The target is the bacterial Stage II sporulation protein P.

Target sequence: MAKDFTLEGKNDKPQILIYHTHSQEEFSDYGPNNKEATVIGIGTYLTELLTAKGYNVIHDKSVYDLQNGKLDRNKAYTYALDGVTRILQENPSIEVILDLHRDGVNESLHMVNEVNGKPTAPIMFFNGVSQTPEGPIEYLPNPYRSDNLAFSFQMQLDAAAYFPGLTRKIYIKGLRYNLHLRPRSVLIEVGAQTNTYQEARNAMEPLAEVLNMVLQGN

Starting binder: FNPDEDEDEEEEASSSGSSSSEDEEKYAKIVFKDMEKAGRIVFKKRFGLSEKEVKKRLKEFVEKNVDIHP

The two are predicted to dock like this:
């Protein structure tokens, strides 16, 4: 019964996977002069921060929400499952999986808090528990939902203690969202389409600290 | 803001129970039990709390920090 999320493997092999089911999610200042202003862009920054802390990170930049050049979010989770499963088969040392997104909110809502003196897009830890009122969703088994809830719980506690204003409430939803592949899996919503890229980048810094705390056994 | 509201969901499991208040309460109880199990482990590890103190802290944490949706 490991509620201790300390990494087991050494950093000479991949430890953390960052990927994007919805890689086409953009921030408010995306455009011809700011093409990095996407969830892939903040994923690149998070990868740099975690690598600097000594973690071995795979950042999967594959596009799962376009098929034949068209947006197809209805099948994005199916395509992501195929791609991520292949990566995990090739890299069995991966212990942590982060699906990095941004939220979709009313265009009048600009969610921003001051964290460490910076305007910061708040983040939300999202868990898919594969459950209905009638019982588990049998065609979407999730043997790791309790481990993943504990993982999010610890991150939320550390964020509240050290980075007040960083997190929104943990969001728990009835489907699976491919959160069944490792017992340290989470989907993270970083701000929304109404946040600037800089606000979303600023959130990656305290997120990396929180991840480091949890993965070091805190 | 939920991807299920704005984005198509690949796992097309309909919430066959429809969103009645009875179904929402039943769902919330199930998910709260999972959160309680996870939170008990974390709080005991971190704080060495009694079972009663864990229950109190868990209720406070969930109220402040968790949104539960079908």
């Amino acid at each position: 019964m490991a509620k201790d999320f300390t990494l087991e493997g050494k950093n000479d092999k991949p430890q953390i996977l960052i990927y994007h089911t919805h890689s086409q999610e953009e921030f408010s200042d995306y455009g011809p002069n700011n093409k990095e202003a996407t969830v892939i862009g903040i994923g690149t920054y998070l990868t740099e921060l975690l690598t600097a802390k000594g973690y071995n990170v795979i950042h999967d930049k594959s596009v799962y929400d376009l098929q034949n050049g068209k947006l197809d979010r209805n099948k994005a989770y199916t395509y992501a499952l195929d791609g991520v499963t292949r990566i995990l088969q090739e890299n069995p040392s991966i212990e942590v999986i982060l699906d990095l997104h941004r939220d979709g909110v009313n265009e009048s809502l600009h969610m921003v808090n001051e964290v460490n003196g910076k305007p910061t897009a708040p983040i939300m830890f999202f868990n898919g528990v594969s459950q209905t009122p009638e019982g588990p969703i049998e065609y979407l088994p999730n043997p790791y939902r309790s481990d993943n809830l504990a993982f999010s719980f610890q991150m939320q506690l550390d964020a509240a203690a050290y980075f007040p204003g960083l997190t929104r409430k943990i969001y728990i939803k009835g489907l699976r969202y491919n959160l069944h592949l490792r017992p340290r899996s989470v989907l993270i919503e970083v701000g929304a389409q109404t946040n600037t890229y800089q606000e979303a980048r600023n959130a990656m810094e305290p997120l990396a600290e929180v991840l480091n705390m949890v993965l070091q056994g805190n | 803001f939920n991807p299920d509201e704005d984005e198509d969901e690949e796992e097309e499991a309909s919430s066959s129970g429809s969103s009645s208040s009875e179904d929402e309460e039943k769902y919330a109880k199930i998910v709260f039990k999972d959160m309680e199990k996870a939170g008990r482990i974390v709080f005991k590890k971190r704080f060495g709390l009694s079972e009663k103190e864990v229950k109190k802290r868990l209720k406070e944490f969930v109220e402040k920090n968790v949104d539960i949706h079908p």

The structures and binding effects described here may be plausible, but all are computed rather than measured.

Step 1. If we make Ala13Pro, Lys64Glu and Asp67Glu in the binder, do we lose predicted affinity?

Prediction: No, affinity is roughly kept, and the starting design remains the running best. Glu67, like Asp67, rests against target Lys169 and pairs its backbone with target Ile170 and Ile172. Position 64 still only grazes target Lys169, while loop position 13 trades target Tyr139 for Leu175.

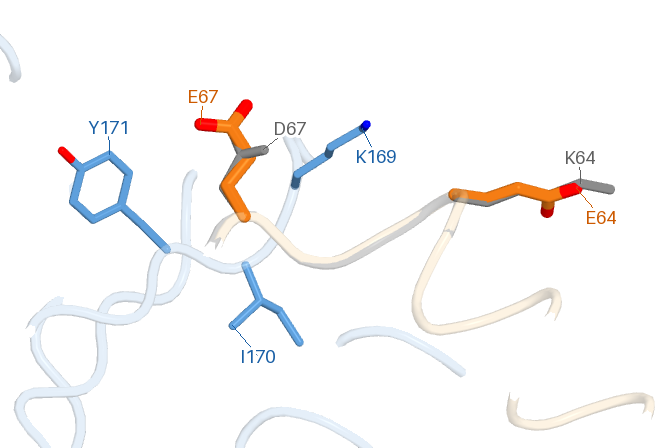
Asp67Glu and Lys64Glu with target Lys169, Ile170 and Tyr171, showing old side chains in gray, new ones in orange and target residues in blue. Each close-up shows one of several predicted models, with close polar atoms joined by dashes; the text counts only contacts that most of the models share.

Step 2. What is the net effect on modelled binding when the running best receives Ile68Leu?

Prediction: A net loss, so the change is dropped. In the binder's strand, Ile68 hardly reaches target Ile172, whereas Leu68 sits against it. However, binder Pro70 loses its backbone hydrogen bond to target Gly174. Beta-branched isoleucine may hold the strand's shape better.

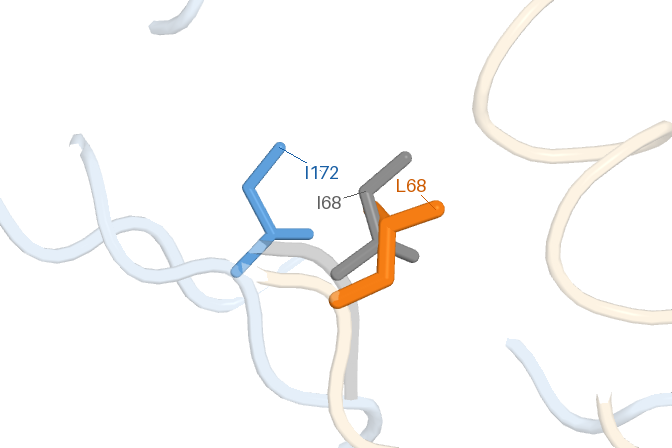
Ile68Leu beside target Ile172.

Step 3. In predicted binding, is the Asp23Glu variant an improvement or a regression over the running best?

Prediction: Neither; it performs on par, and Asp23 stays. Either acid at this first-helix position touches target Pro133 and lies near the negative charge of target Glu134, so any repulsion probably persists.

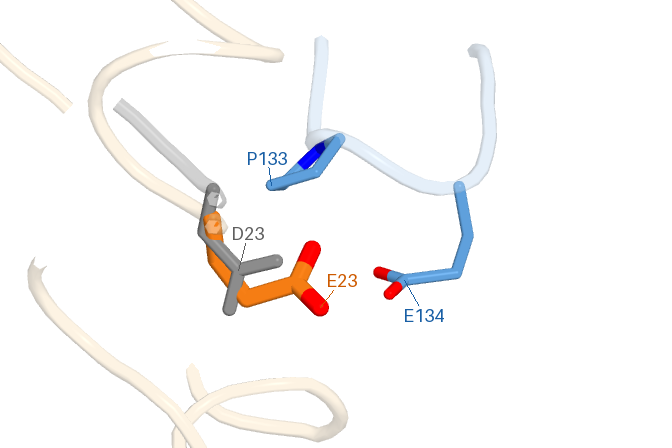
Asp23Glu with target Pro133 and Glu134.

Step 4. Do Asp8Asn, Glu10Gln and Pro70Tyr together cost us computed affinity?

Prediction: No, affinity is about the same, and none is adopted. In the binder's long opening loop, position 8 leaves target Asn74 while Gln10 brushes it. The terminal Tyr70 lies against target Thr132 and Pro133, perhaps compensating for the backbone hydrogen bonds that Pro70 makes to target Lys173 and Gly174.

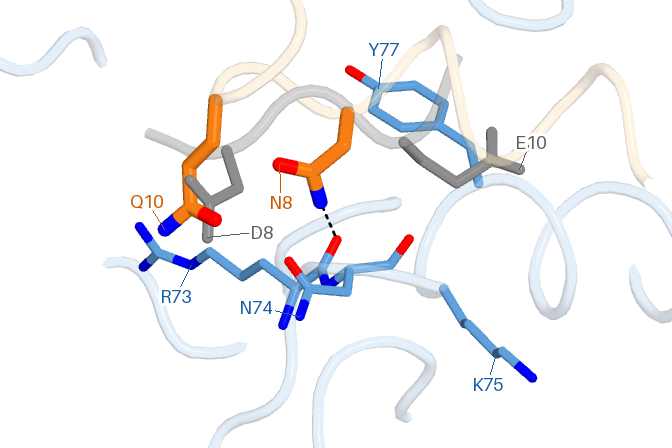
Glu10Gln and Asp8Asn, with the old binder overlaid on the new pose, near target Arg73, Asn74, Lys75 and Tyr77.

Step 5. What net effect on binding is expected from Asp4Ser, Glu9Ala and Gly17His?

Prediction: Essentially none, so the running best stands. Although the binder shifts on the target, these loop positions make no lasting contact before or after, which may explain their tolerance.

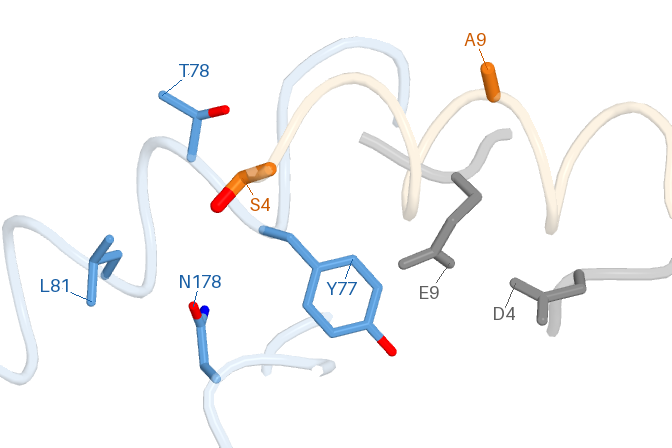
Asp4Ser and Glu9Ala, with the old binder overlaid on the new pose, near target Tyr77, Thr78, Leu81 and Asn178.

Step 6. Is Asp67Pro an improvement or a regression in modelled binding?

Prediction: A large regression, and it is rejected. Pro67 touches target Ile170 but gives up the backbone hydrogen bonds to target Ile170 and Ile172, along with the Lys169 contact. Proline has no amide hydrogen and fits poorly in a strand, so broken pairing is the likely cause; the tolerated Glu67 preserves that pairing. The binder also shifts, and its Val42 and Phe43 leave target Phe153.

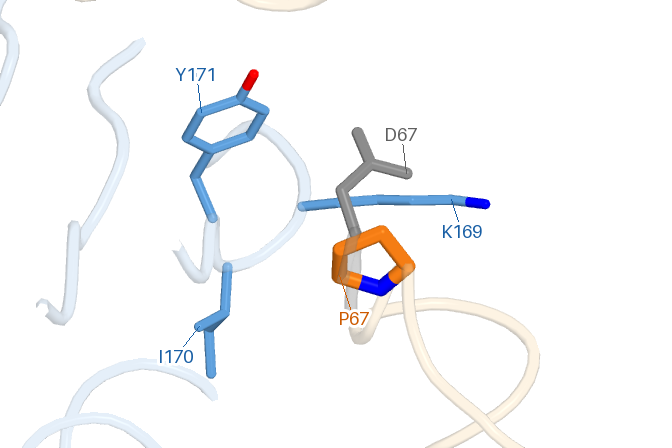
Asp67Pro with target Lys169, Ile170 and Tyr171.

Step 7. If we make Ile41Ala, does predicted affinity fall?

Prediction: No, it holds about level, though Ile41 is retained. This first-helix residue leans on target Lys3, and the shorter alanine has no stable partner. That contact appears to contribute little.

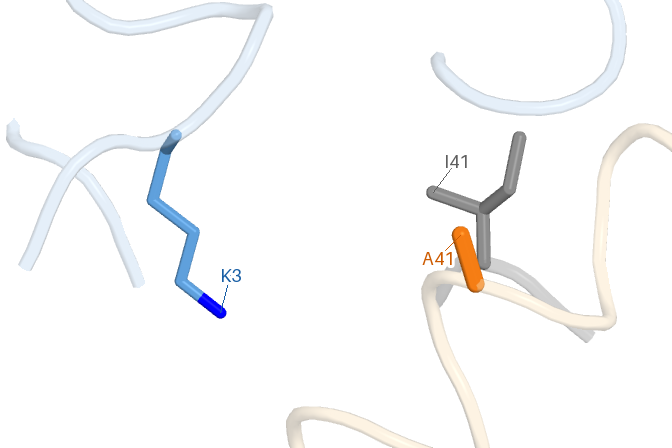
Ile41Ala near target Lys3.

Step 8. What is the net effect of Val42Tyr on computed binding?

Prediction: A net loss, so Val42 stays. In the first helix, valine nestles against target Phe153 and Gln154. Tyrosine keeps Gln154, reaches target Leu157 and hydrogen-bonds to target Asp158, but leaves Phe153. Binder Met35 also parts from target Ile172, and binder Pro70 from target Gly174, suggesting that the bulky ring disturbs the wider fit.

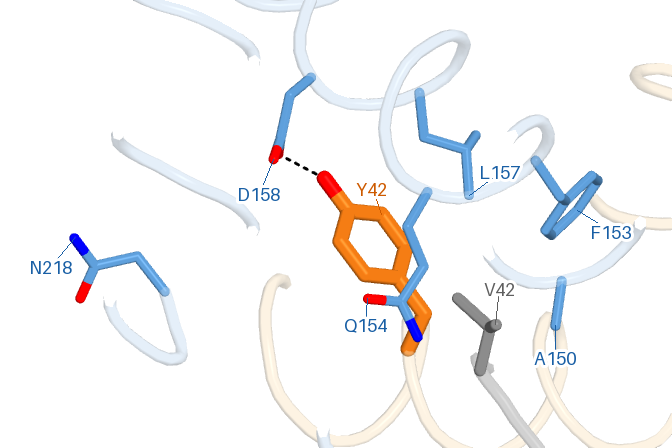
Val42Tyr among target Ala150, Phe153, Gln154, Leu157 and Asp158.

Step 9. In predicted binding, is the variant with Glu9Gln, Glu10Lys and Tyr27Arg an improvement or a regression?

Prediction: A regression, and the set is discarded. Tyr27, in the first helix, fits among target Gln131, Thr132, Pro133 and Gly174, hydrogen-bonding to the Gly174 backbone. In a shifted pose, Arg27 touches Pro133 and bonds to the Gln131 backbone instead. In the binder's loop, Gln9 meets target Leu175 and position 10 stays free. Losing the ring that bridges target loops is a plausible cause, though it is not tested alone.

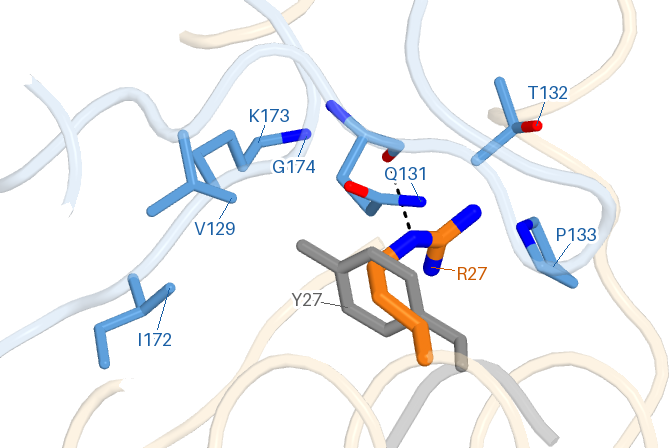
Tyr27Arg with target Gln131, Thr132, Pro133 and Gly174.

Step 10. If we make Glu7Ser, Ala13Pro and Lys45Asp, do we lose modelled affinity?

Prediction: No, we gain it, and this variant becomes the running best. Loop position 7 remains free, Pro13 leaves target Tyr139, and Asp45 in the first helix forfeits lysine's salt bridge to target Asp4. The binder resettles: its Asp34, Lys37 and Ala38 gain packing against target Arg145, Ser146 and Phe153, respectively, while its Met35 and Val42 lose some. The changed residues' own contacts do not explain the gain, and no single change can be credited.

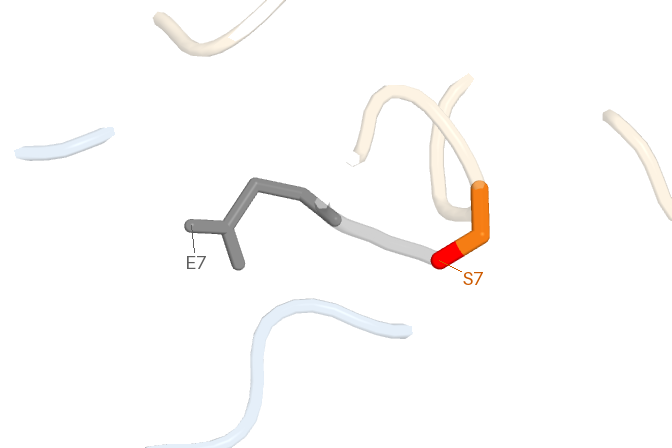
Glu7Ser, with the old binder overlaid on the new pose and no target residue close enough to draw.

Step 11. What is the expected net effect on binding of Phe1Asn, Glu9Met and Phe43Val?

Prediction: A large net loss, so none is kept. Position 1 is free either way, and Met9 in the loop finds target Tyr77, Phe126 and Tyr177. In the first helix, Val43 loses phenylalanine's contact with target Leu157, and the packing gained in step 10 disappears. The smaller side chain may undermine the helix's seating, but its effect cannot be separated from the others.

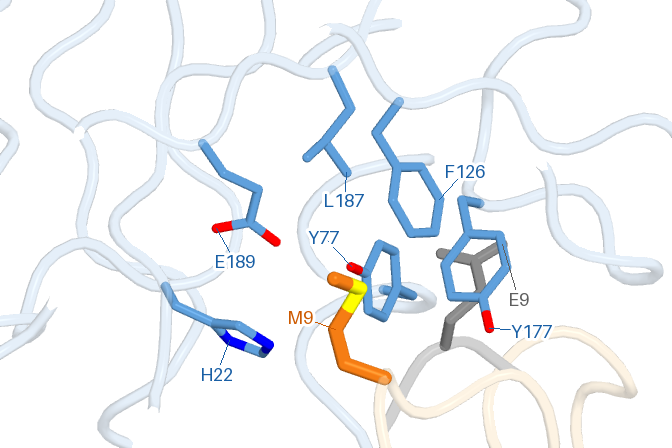
Glu9Met, with the old binder overlaid on the new pose, near target Tyr77, Phe126 and Tyr177.

Step 12. In computed binding, is Arg46Lys an improvement or a regression over the running best?

Prediction: An improvement, and it is carried forward. Late in the first helix, Arg46 lies against target Asp4, Phe5 and Gln154, hydrogen-bonding to Gln154 and the target's Gly217 backbone. Lys46 keeps the Gly217 bond and Gln154 packing, and moves onto target Ala2 and Lys3. Binder Asp34 exchanges its salt bridge with target Arg145 for a hydrogen bond to target Gln131. The slimmer cation may fit better between the ends of the target chain.

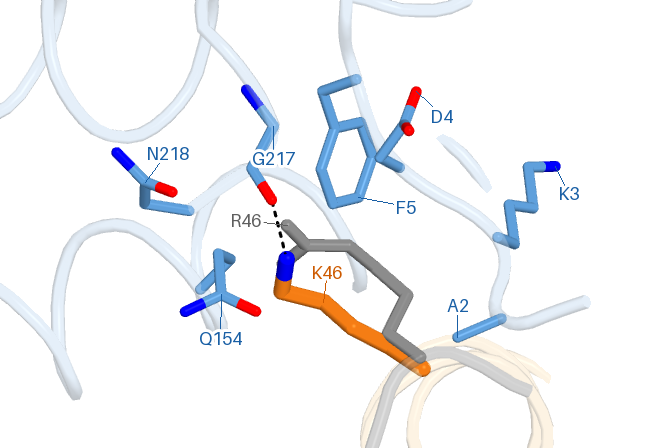
Arg46Lys with target Ala2, Lys3, Asp4, Phe5, Gln154 and Gly217.

Step 13. Do we lose predicted affinity with Phe1Gly, Val66Phe and His69Tyr?

Prediction: Yes, affinity falls sharply, and the changes are dropped. Position 1 remains unengaged. In the strand, Phe66 adds target Phe153 and Ile170 to valine's Ile172 contact, while Tyr69 stays against target Tyr171 but loses the backbone bond to target Gly174. Binder Asp34 also loses hydrogen bonds to target Gln131 and Ser146. The larger rings may distort the strand's fit, though neither is tested separately.

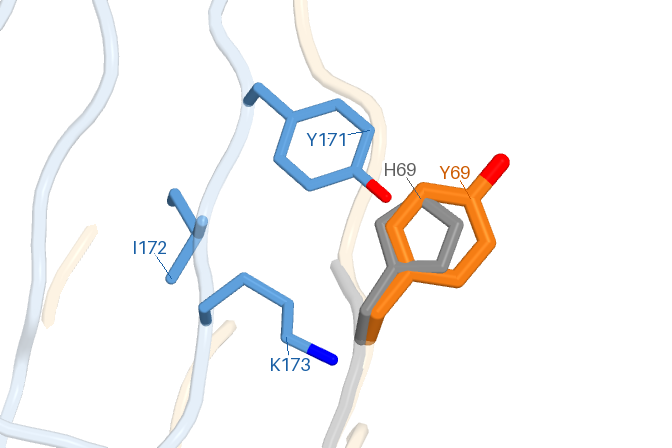
His69Tyr beside target Tyr171, Ile172 and Lys173.

Step 14. What net effect does Lys64Trp have on modelled binding?

Prediction: No appreciable effect, and Lys64 remains. Like lysine and the earlier glutamate, tryptophan at this second-helix position only skims target Lys169, so the side chain seems to matter little.

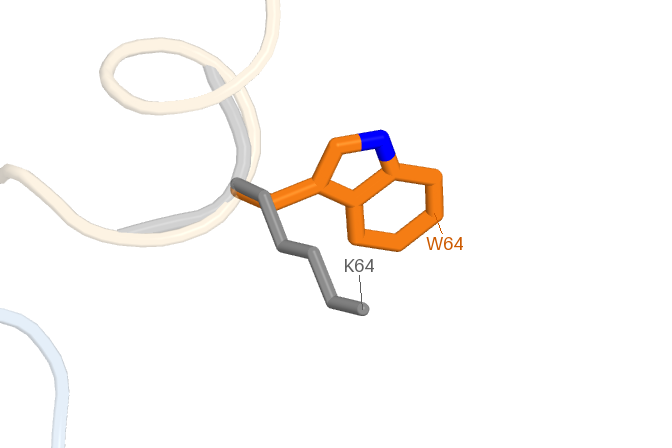
Lys64Trp, with no target residue near enough to show.

Step 15. Is the variant with Glu5Tyr, Ile30Gln and Leu58Trp an improvement or a regression in expected binding?

Prediction: A large regression, leaving the running best unchanged. Loop position 5 merely goes from grazing target Arg73 to grazing Asn74. In the first helix, Gln30 keeps target Gln131 but loses Pro133, which binder Lys26 also leaves. In the second, Trp58 meets target Phe153 as leucine does. Lost nonpolar contact at 30 or crowding at 58 could each contribute.

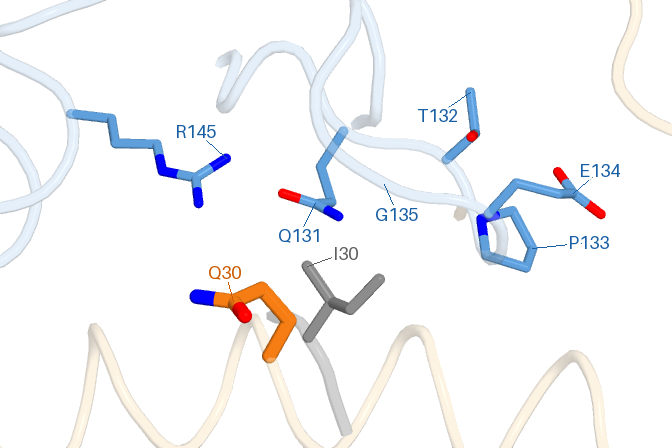
Ile30Gln with target Gln131, Thr132, Pro133 and Arg145.

Step 16. If we make Phe61Ile, do we lose computed affinity?

Prediction: Yes, affinity falls steeply, so Phe61 stays. From the second helix, its ring spans target Phe153, Gln156, Leu157 and Ile170. Isoleucine reaches only Phe153, and the binder shifts. This largely nonpolar patch between the target's helix and strand appears to need a broad side chain as well as a hydrophobic one.

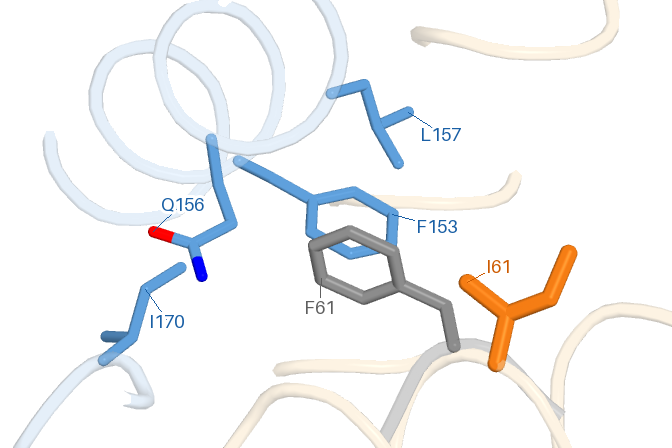
Phe61Ile with target Phe153, Gln156, Leu157 and Ile170.

The best design overall carries Glu7Ser, Ala13Pro, Lys45Asp and Arg46Lys. It is predicted to bind far better than the starting design, with a confidently modelled interface.

Final binder: FNPDEDSDEEEEPSSSGSSSSEDEEKYAKIVFKDMEKAGRIVFKDKFGLSEKEVKKRLKEFVEKNVDIHP

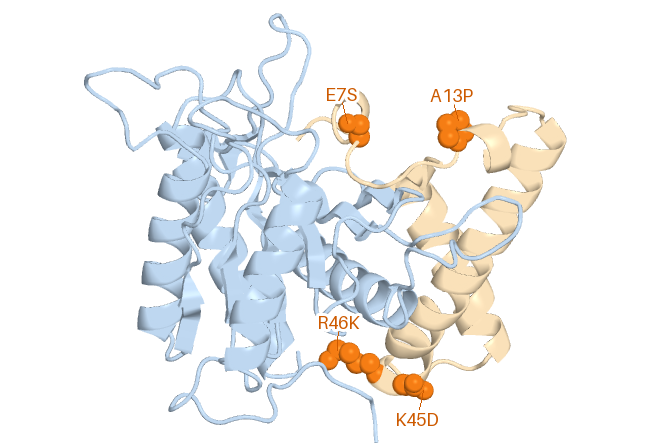
The final complex, with the target in pale blue, the binder in pale orange and side chains that differ from the start as orange spheres.

The predictions favor a binder whose strand pairs with the target's Ile170 to Gly174 stretch and whose helices cover the nonpolar surface around target Phe153 and Leu157. In the binder's strand, that means aspartate or glutamate rather than proline at 67, and isoleucine over leucine at 68. In its helices, it means a broad aromatic ring at 61, compact valine over tyrosine at 42, and lysine over arginine at 46.

Less certainly, because the evidence comes from combined changes, they favor binder Tyr27 and nonpolar Ile30 against the target's Gln131 to Pro133 loop, and binder Phe43 against target Leu157, while discouraging larger rings at binder positions 58, 66 and 69. Binder positions 23, 41 and 64 and several in the opening loop tolerate the substitutions tried. Added contacts alone are a poor guide to predicted affinity, especially when they come at the expense of strand pairing or existing helix packing.